An antibody Fv against bacterial adenosylmethionine decarboxylase

A lone histidine sat in a loop beside a run of acidic side chains on bacterial adenosylmethionine decarboxylase, the target of this antibody Fv. Nothing here was measured: the structures were predicted, and each verdict on binding was computed from the modelled interface.

The target sequence: MGVKKPEFGFGVHLMMDGYGCHRDLLEDIGLIYNFLDEYPAAMDMTKIMPPYVFRYNGAVPEDWGISGFVLIAESHISIHTFPEKLYLSVDIFSCKPFDVDKAVEAIRDQFQIKKYEMNVLDRGQEFPNTLSASAQVVRMDRSLRQRTR

The starting heavy and light chains: VH: DVQLQESGPSLVKPSQTLSLTCSVTGDSLSRNVLSWIRKFPGNRLEYMGYVLSNGKTNYNPSLKSRISITRDTSKNQYYLDLNSVTTEDTATYYCANFNLNYWGQGTLVTVSA VL: DIVLTQSPATLSVTPGNSVSLSCRASQSIDDQLHWYQQKSHESPRLLIKAASTLFSGIPSRFSGSGSGTDFTLSINSVETEDFGMYFCQQNYENLYTFGGGTKLEIK

Modelled complex:
Amino acid sequence: MGVKKPEFGFGVHLMMDGYGCHRDLLEDIGLIYNFLDEYPAAMDMTKIMPPYVFRYNGAVPEDWGISGFVLIAESHISIHTFPEKLYLSVDIFSCKPFDVDKAVEAIRDQFQIKKYEMNVLDRGQEFPNTLSASAQVVRMDRSLRQRTR
Amino acid sequence: DVQLQESGPSLVKPSQTLSLTCSVTGDSLSRNVLSWIRKFPGNRLEYMGYVLSNGKTNYNPSLKSRISITRDTSKNQYYLDLNSVTTEDTATYYCANFNLNYWGQGTLVTVSA
Amino acid sequence: DIVLTQSPATLSVTPGNSVSLSCRASQSIDDQLHWYQQKSHESPRLLIKAASTLFSGIPSRFSGSGSGTDFTLSINSVETEDFGMYFCQQNYENLYTFGGGTKLEIK
């Protein structure tokens, strides 16, 4: 049984920061590629590209790591690691509902995160999800234009 | 879900090399890192080590001189080699994913003259 | 190495009663303590992750608590299928270690 789609609102953005992660996992470009490649399907989401994953070197020697992202039909998933600092950041932004707690658990397990922060934001709060909501936006836009013209 | 299955000989003679294979099917996220664990008679569990998708390994220091964990990405198979075994290496050997969420069925290896 | 000490070694219980199993770590491991069940002729099964998080598919009569060095697995109203070995495991350091186990048996 699906949840009724709200009239407005684009989607949920999960931002997760992990600390004390297992260094070997943060250095493994293949592991990170496989995560980005496989995890969208686990959330019942569809990739629209293969993941792009690469090693980068930052401004100082200890700020190297692995960066990657994958675009999904619903938005994106991105990862940045800093192995020398045992840190990673993960972003999941999607217009398709997903279980945030399960996502955090999966990421924590994947990278053996000892401590983490998370923030969850509702984005695009004025995005119309139905034809009737879209019509409201058009009517309001016409009203505003008449007042400022 | 992932399925893991150990295979190899059930009997190994002292001083020989114990060689086991772990075959992995299913969820590819769990196939990135493979661990080996053994359970001795008397129910003591020992973590043996792991291999990452990039081939990097980490071994229990007590086994470091005798153990090799390797992988064949084309076959989704992982291998345990334990050299110079003694009767004290008699145990049930398991493969598992890195977080030990999923375990194989285990295979008993007896080391006996 | 981080030593995990489980007590008691054996715990006899009548089905329907509740029990608690103890695991003590030789140093603080924050919440990085996991609980497994192993029945005869089966592989270990993860019950509790990170001290208190119930793993998917595990009955709610199992629960975990603790942090730092002292951890407890509780089974509310033990059922006949719960008898077997219980192990704690830490992944705070790269060298994982297990406790010596607690055997839960019918009284």
């Amino acid at each position: 049984m699906g949840v009724k789609k709200p009239e407005f609102g684009f989607g949920v953005h999960l931002m997760m920061d992990g600390y004390g992660c297992h260094r070997d996992l943060l250095e493994d470009i293949g592991l990170i590629y496989n995560f980005l490649d496989e995890y969208p399907a686990a959330m019942d989401m569809t990739k629209i590209m293969p993941p792009y994953v690469f090693r980068y070197n930052g401004a100082v020697p200890e700020d190297w790591g692995i960066s990657g992202f994958v675009l999904i039909a619903e938005s994106h998933i991105s990862i940045h690691t800093f192995p020398e600092k045992l840190y990673l950041s993960v972003d999941i932004f999607s217009c398709k509902p997903f279980d945030v707690d399960k996502a955090v658990e999966a990421i924590r397990d994947q990278f053996q995160i000892k401590k983490y922060e998370m923030n969850v934001l509702d984005r695009g709060q004025e995005f119309p999800n139905t034809l009737s909501a879209s019509a409201q936006v058009v009517r309001m836009d016409r009203s505003l234009r008449q007042r400022t013209r | 879900d992932v399925q893991l299955q150990e295979s190899g000989p059930s009997l190994v003679k002292p001083s020989q090399t114990l060689s086991l294979t772990c075959s992995v099917t299913g969820d590819s996220l769990s196939r990135n890192v493979l661990s080996w664990i053994r359970k001795f008679p008397g129910n003591r569990l020992e973590y043996m080590g792991y291999v990452l998708s990039n081939g990097k390994t980490n071994y229990n220091p007590s086994l470091k001189s005798r153990i090799s964990i390797t992988r064949d990405t084309s076959k989704n198979q992982y291998y345990l080699d334990l050299n110079s075994v003694t009767t004290e290496d008699t145990a049930t050997y398991y493969c598992a994913n890195f977080n030990l969420n999923y375990w194989g069925q285990g295979t008993l290896v007896t080391v006996s003259a | 190495d981080i030593v995990l000490t489980q007590s008691p070694a054996t715990l006899s219980v009548t089905p329907g009663n509740s029990v608690s199993l103890s695991c003590r770590a030789s140093q603080s491991i924050d919440d990085q303590l996991h609980w497994y069940q192993q029945k005869s002729h089966e592989s270990p099964r993860l019950l509790i992750k990170a001290a208190s998080t119930l793993f998917s598919g595990i009955p709610s009569r199992f629960s975990g608590s603790g942090s730092g060095t002292d951890f407890t697995l509780s089974i509310n109203s033990v059922e006949t299928e719960d008898f077997g070995m219980y192990f704690c495991q830490q992944n705070y350091e790269n060298l994982y270690t297990f406790g010596g186990g607690t055997k839960l048996e019918i009284k």

Residues are numbered sequentially along each chain. The histidine, target H22, lay among heavy-chain Y50, heavy-chain F98 and light-chain N94. The first two heavy-chain binding loops followed the target from D24, E27 and D28 to N34, F35 and E38, while the third loop and the light chain met target R108, D109, Q112 and K114. Each variant was built on the baseline, the best design up to that point, and compared with it.

Heavy-chain N99D + light-chain K49N + light-chain N94L was predicted to bind far worse, and no reliable complex emerged. Heavy-chain N99 had hydrogen-bonded to target Q112 and the backbone of D109, light-chain K49 had formed a salt bridge with D109, and light-chain N94 had hydrogen-bonded to H22. Removing a positive partner of target D109 while placing a carboxylate beside it was plausibly costly, though no mutation was tested alone.

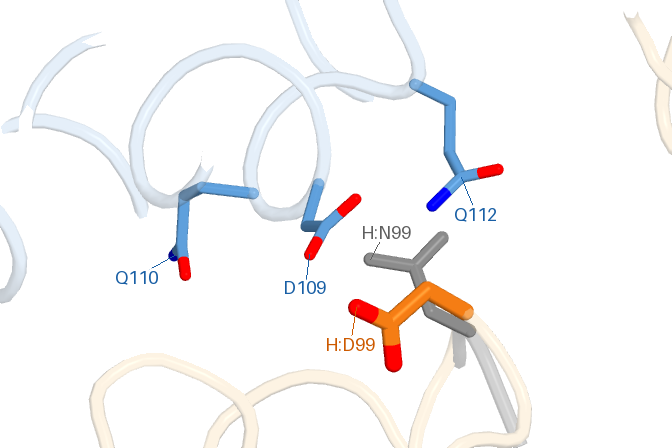
Heavy-chain N99D is shown near target D109, Q110 and Q112, with the old side chain gray, the new one orange and target residues blue. The close-ups each come from a single predicted structure, whose polar contacts are dashed; the discussion ignores those that don't recur across predictions.

Heavy-chain R31K + S53T gave a predicted gain and became the baseline. Neither arginine nor lysine at heavy-chain 31 held a steady contact. The serine had hydrogen-bonded to target D28 and the backbone of L31. Threonine kept only the bond from its own backbone to D28, but settled against target G30. Its extra methyl group may have suited the room beside a glycine, although either mutation could have contributed.

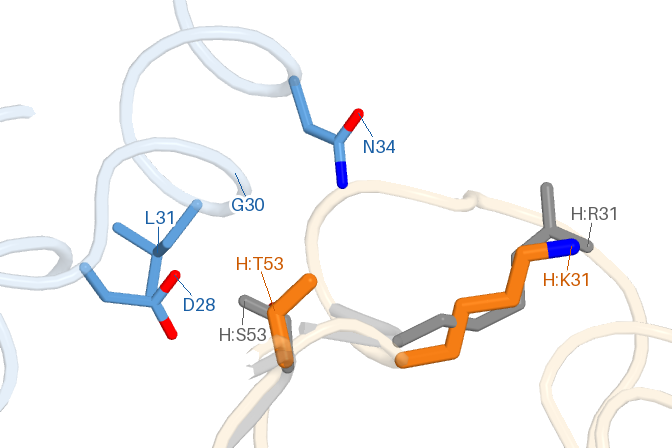
Heavy-chain S53T and R31K are shown with target D28, G30, L31 and N34.

With heavy-chain L52R + F98I, predicted affinity was much lower, and the Fv could not be placed with confidence. The leucine had rested against target D24, and the phenylalanine against H22, L25 and Q112. Arginine might seem a natural partner for an acidic patch, but it needs room, and isoleucine cannot reproduce the broad face of a ring. Either could have upset the fit.

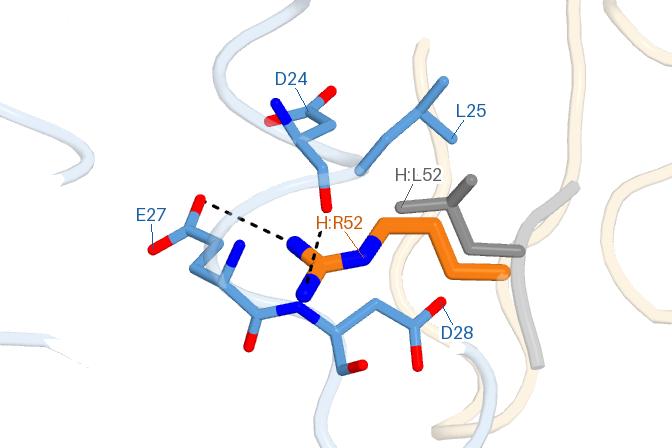
Heavy-chain L52R is shown with target D24, L25, E27 and D28.

Heavy-chain N32S + light-chain A50L was predicted to be tolerated, with no real change, and the baseline stood. Serine preserved the asparagine's hydrogen bond to target N34 while giving up the packing around it. Leucine just reached target R108, where alanine had made no lasting contact.

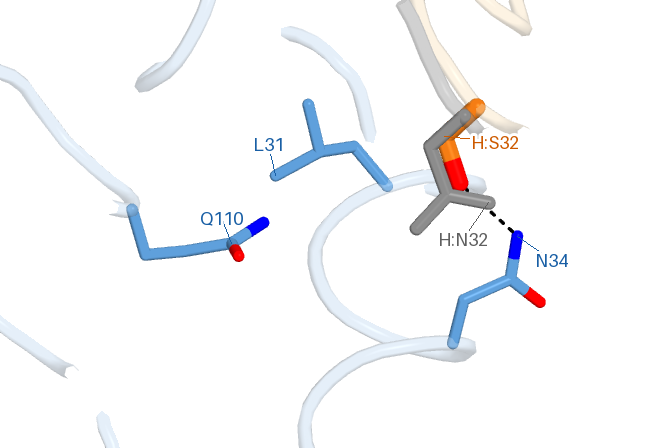
Heavy-chain N32S is shown with target L31, N34 and Q110.

Heavy-chain L29I + N99L brought a predicted loss. Heavy-chain L29 had lain against target F35, E38 and Y39, whereas isoleucine, which branches closer to the backbone, lost touch with them. Leucine at heavy-chain 99 still met target D109 but could not replace the asparagine's hydrogen bonds. Heavy-chain S28 and N32 also lost their bonds to the target, and a new salt bridge from heavy-chain K31 to target E38 apparently did not compensate.

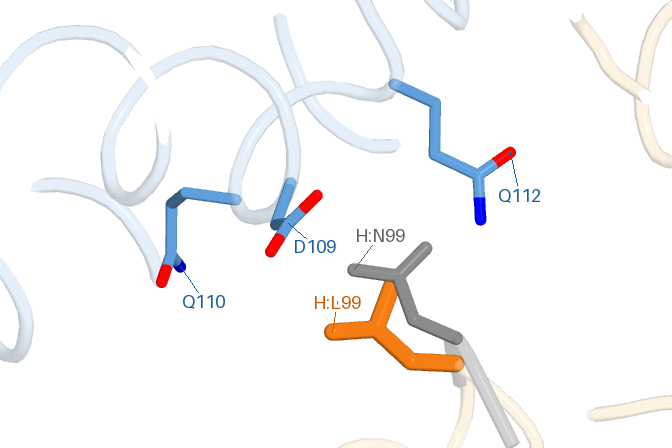
Heavy-chain N99L is shown with target D109, Q110 and Q112.

Heavy-chain S28F + L52R was predicted to be severely damaging, leaving no dependable model of the complex. A bulky ring replaced a serine that had hydrogen-bonded to target E38, and arginine again replaced the leucine beside target D24. Its presence in both collapses cast suspicion on the arginine without isolating it.

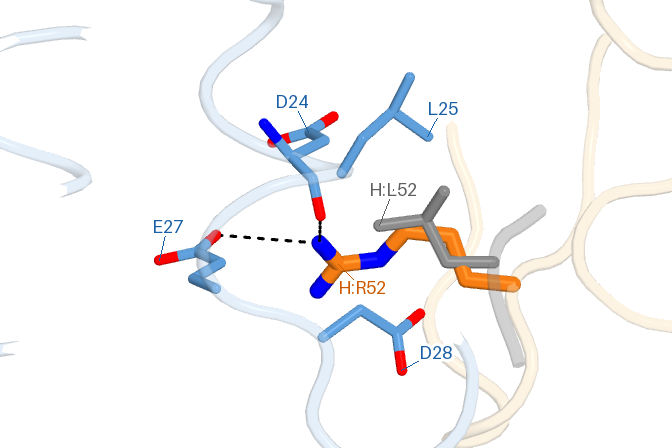
Heavy-chain L52R is shown beside target D24, L25, E27 and D28.

Heavy-chain S28T + light-chain Y92V left predicted affinity about the same and was not adopted. Threonine retained the hydroxyl, along with the hydrogen bond and packing at target E38. Valine lost the tyrosine's contact with target K114, which suggested that this contact contributed little.

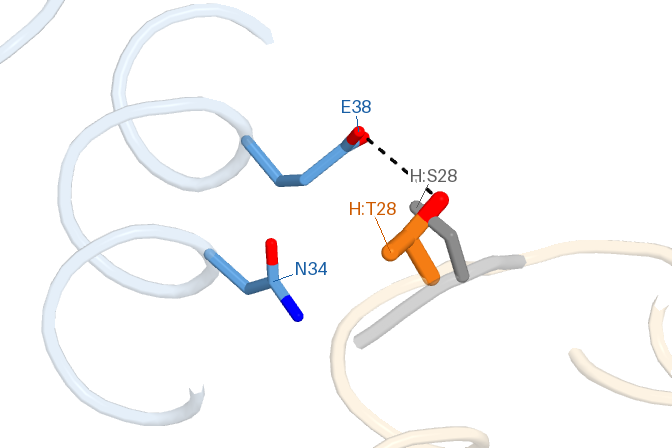
Heavy-chain S28T is shown with target N34 and E38.

Heavy-chain L52T was predicted to bind better and became the baseline. Leucine had pressed against target D24, while threonine only brushed D24 and D28. Heavy-chain K56 also came near the like-charged target R23. Since this mutation stood alone, the gain was its own, despite the lighter contact. A small polar side chain probably sat more easily between carboxylates than a larger hydrophobic one that kept water from them.

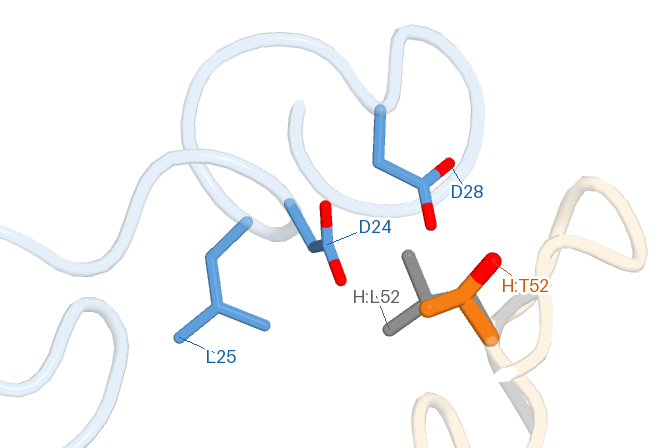
Heavy-chain L52T is shown with target D24, L25 and D28.

For heavy-chain N32R + light-chain Y96W, predicted affinity was lower. The asparagine had touched target L31 and hydrogen-bonded to N34, but arginine found no stable partner. Tryptophan lay against target Q112 without the hydrogen bond that tyrosine had made, and light-chain K49 lost a salt bridge to target E105. The loss of these polar pairings was a likely cause.

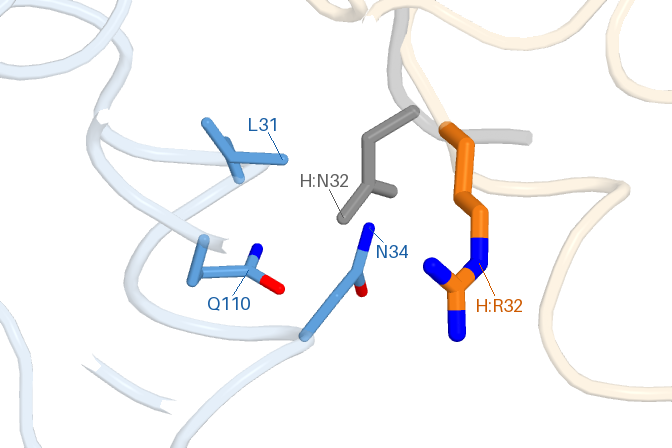
Heavy-chain N32R is shown with target L31, N34 and Q110.

Heavy-chain N32R + light-chain Q32F was predicted to be neutral, so the baseline stayed. This time the arginine exchanged the asparagine's contacts for a salt bridge with target E38, while heavy-chain L29 slipped off target F35 and E38. Phenylalanine lay against target Q112 and K114, where glutamine had only grazed R108 and K114. Gains and losses may have cancelled.

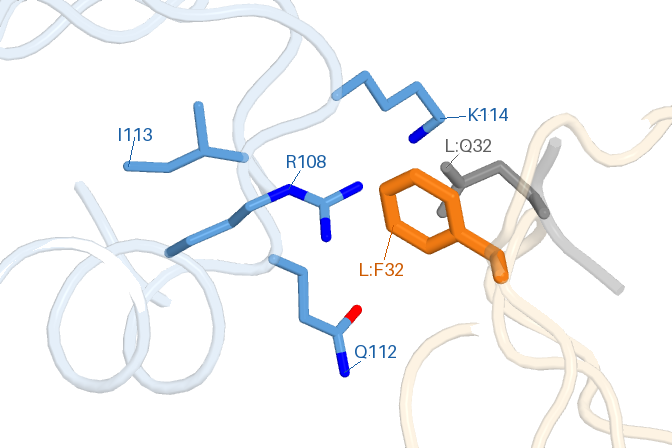
Light-chain Q32F is shown with target R108, Q112, I113 and K114.

Heavy-chain N54Q + heavy-chain F98N + light-chain Q32W made little difference to predicted binding and was set aside. Glutamine stayed against target D28 but lost the hydrogen bond there, and asparagine kept only a trace of the phenylalanine's packing. Among other shifts, heavy-chain N99 lost its bond to target Q112 and heavy-chain L29 withdrew from F35 and E38. Tryptophan, however, spread across target R108, Q112, I113 and K114, perhaps making up the difference.

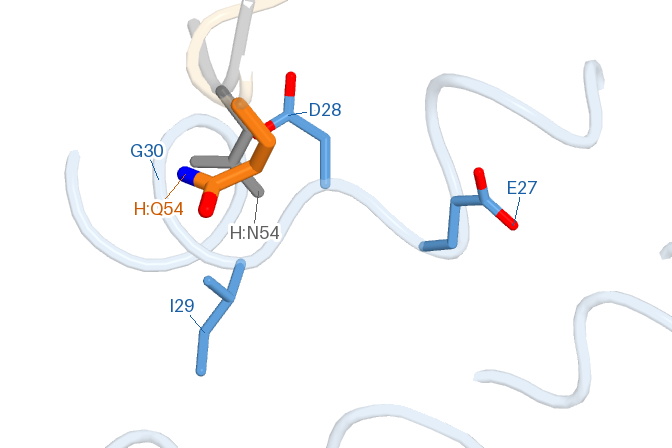
Heavy-chain N54Q is shown with target E27, D28, I29 and G30.

Heavy-chain S28A + heavy-chain N101W + light-chain T53K was predicted to be advantageous, and all three entered the baseline. Alanine fitted against target E38, which serine had by then scarcely touched. Tryptophan reached target D109 from a position that had made no steady contact. Lysine, replacing a threonine that skimmed target E105, came close to the like-charged R108, and heavy-chain D27 likewise approached target E38. The added packing may have outweighed these repulsions, but the credit could not be divided.

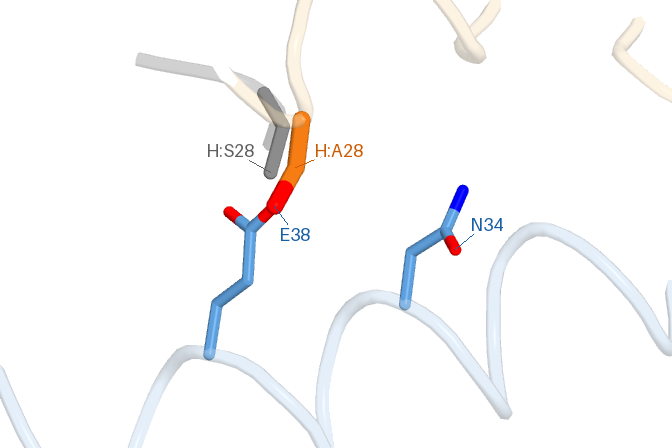
Heavy-chain S28A is shown with target N34 and E38.

Heavy-chain Y50H + light-chain N94Y produced a large predicted loss, with no credible binding arrangement. The heavy-chain tyrosine had packed against and hydrogen-bonded to target H22 and D24, and the light-chain asparagine had done the same with H22. Shortening one neighbor of the target histidine while enlarging another probably disrupted a closely fitted polar cluster.

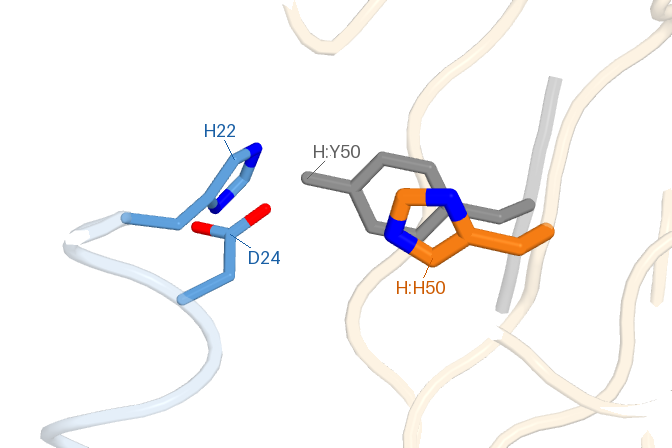
Heavy-chain Y50H is shown with target H22 and D24.

Light-chain Q32F + A50Q raised predicted affinity and became the baseline. The glutamine at light-chain 32 had rested on target K114 alone, whereas phenylalanine covered R108, Q112 and K114, whose long side chains offer a ring useful surface. The new glutamine at light-chain 50 lightly touched target R108 and D109, and light-chain K49 lost some packing with E105. The ring was the more obvious contributor, but it was never tested by itself.

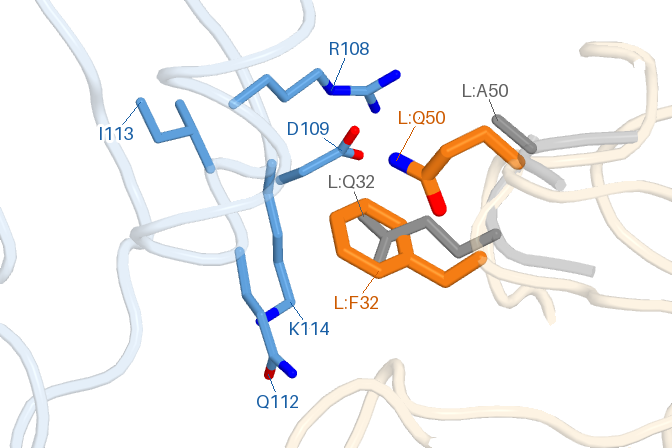
Light-chain Q32F and A50Q are shown with target R108, D109, Q112, I113 and K114.

Heavy-chain Y50D + light-chain N91H was predicted to bind much worse, and its position on the target was uncertain. Aspartate removed the ring and hydroxyl that had engaged target D24 and would have brought a like charge near it. Histidine added bulk where asparagine had only skirted target Q112, so it may have shared the blame.

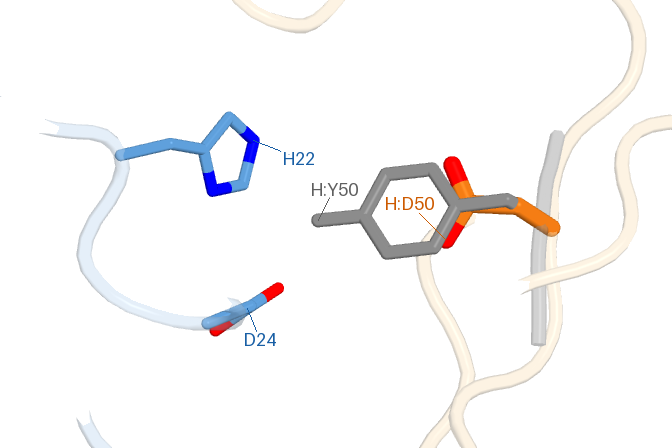
Heavy-chain Y50D, in the variant laid onto the earlier design's pose, is shown with target H22 and D24.

Heavy-chain T52Y lowered predicted affinity sharply, and no convincing complex was found. Threonine had made only glancing contact with target D24 and D28, yet replacing it was enough to undo the model. Crowding was the likely reason, consistent with the gain on going from leucine to threonine and with both arginine variants.

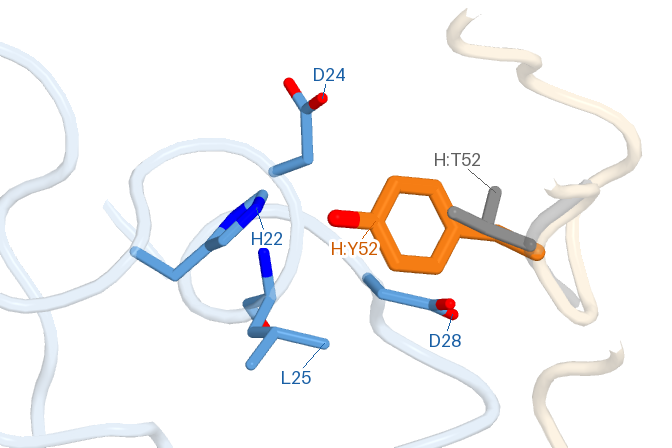
Heavy-chain T52Y is shown with target H22, D24, L25 and D28.

Heavy-chain Y50M + light-chain D31T was predicted to bind worse. Methionine maintained contact with target D24 but lacked the tyrosine's hydrogen bond, and threonine gave up the aspartate's salt bridge to target R108. Heavy-chain T53 and N58 gained hydrogen bonds to target D28 and D24, respectively, but packing thinned at D28, N34 and E38. The new bonds apparently could not replace the original pairings.

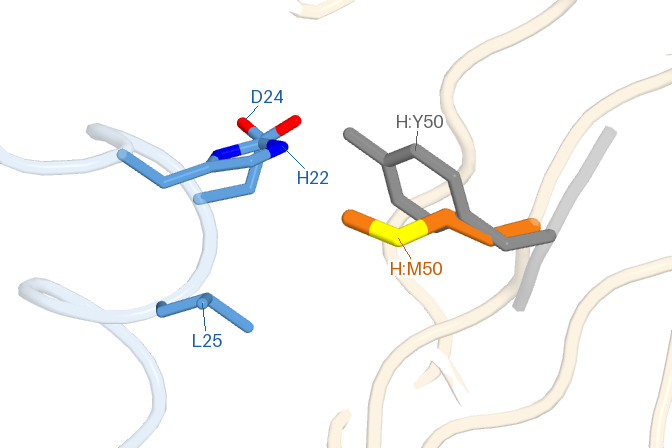
Heavy-chain Y50M is shown with target H22, D24 and L25.

The best design was therefore the baseline reached with light-chain Q32F + A50Q. It carried heavy-chain S28A + R31K + L52T + S53T + N101W and light-chain Q32F + A50Q + T53K, had a confidently modelled interface, and was predicted to bind far better than the starting Fv.

Its sequence: VH: DVQLQESGPSLVKPSQTLSLTCSVTGDALSKNVLSWIRKFPGNRLEYMGYVTTNGKTNYNPSLKSRISITRDTSKNQYYLDLNSVTTEDTATYYCANFNLWYWGQGTLVTVSA VL: DIVLTQSPATLSVTPGNSVSLSCRASQSIDDFLHWYQQKSHESPRLLIKQASKLFSGIPSRFSGSGSGTDFTLSINSVETEDFGMYFCQQNYENLYTFGGGTKLEIK

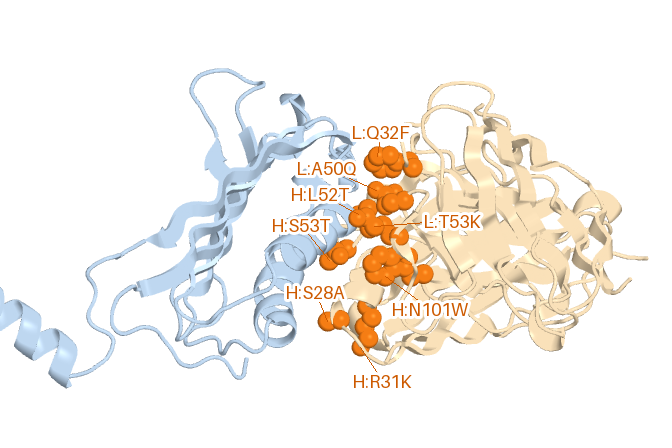
The whole final complex is shown with the target pale blue, the binder pale orange and the side chains that differ from the start as orange spheres.

Around target H22, D24, E27 and D28, the predictions favored a close polar fit. This meant tyrosine at heavy-chain 50, asparagine at light-chain 94 and, most clearly, a small residue such as threonine at heavy-chain 52, with heavy-chain T53 alongside. Heavy-chain K56 supplied salt bridges to D24 and E27 but was never varied. Along target N34, F35 and E38, the favored arrangement was a small side chain at heavy-chain 28, leucine at 29 and a short hydrogen-bonding residue at 32.

On the other side of the site, the predictions favored complementary charges, with light-chain D31 facing target R108 and light-chain K49 facing E105 and D109. They also favored hydrogen bonds to target Q112 from heavy-chain N99 and light-chain Y96, and aromatic surface at light-chain 32 and heavy-chain 98 and 101. Most of these preferences came from combined mutations and remained inferences. The changes to avoid were bulk at heavy-chain 52, new carboxylates beside target D24 or D109, and hydrophobic replacements for residues that held the hydrogen bonds to H22, D24 and Q112.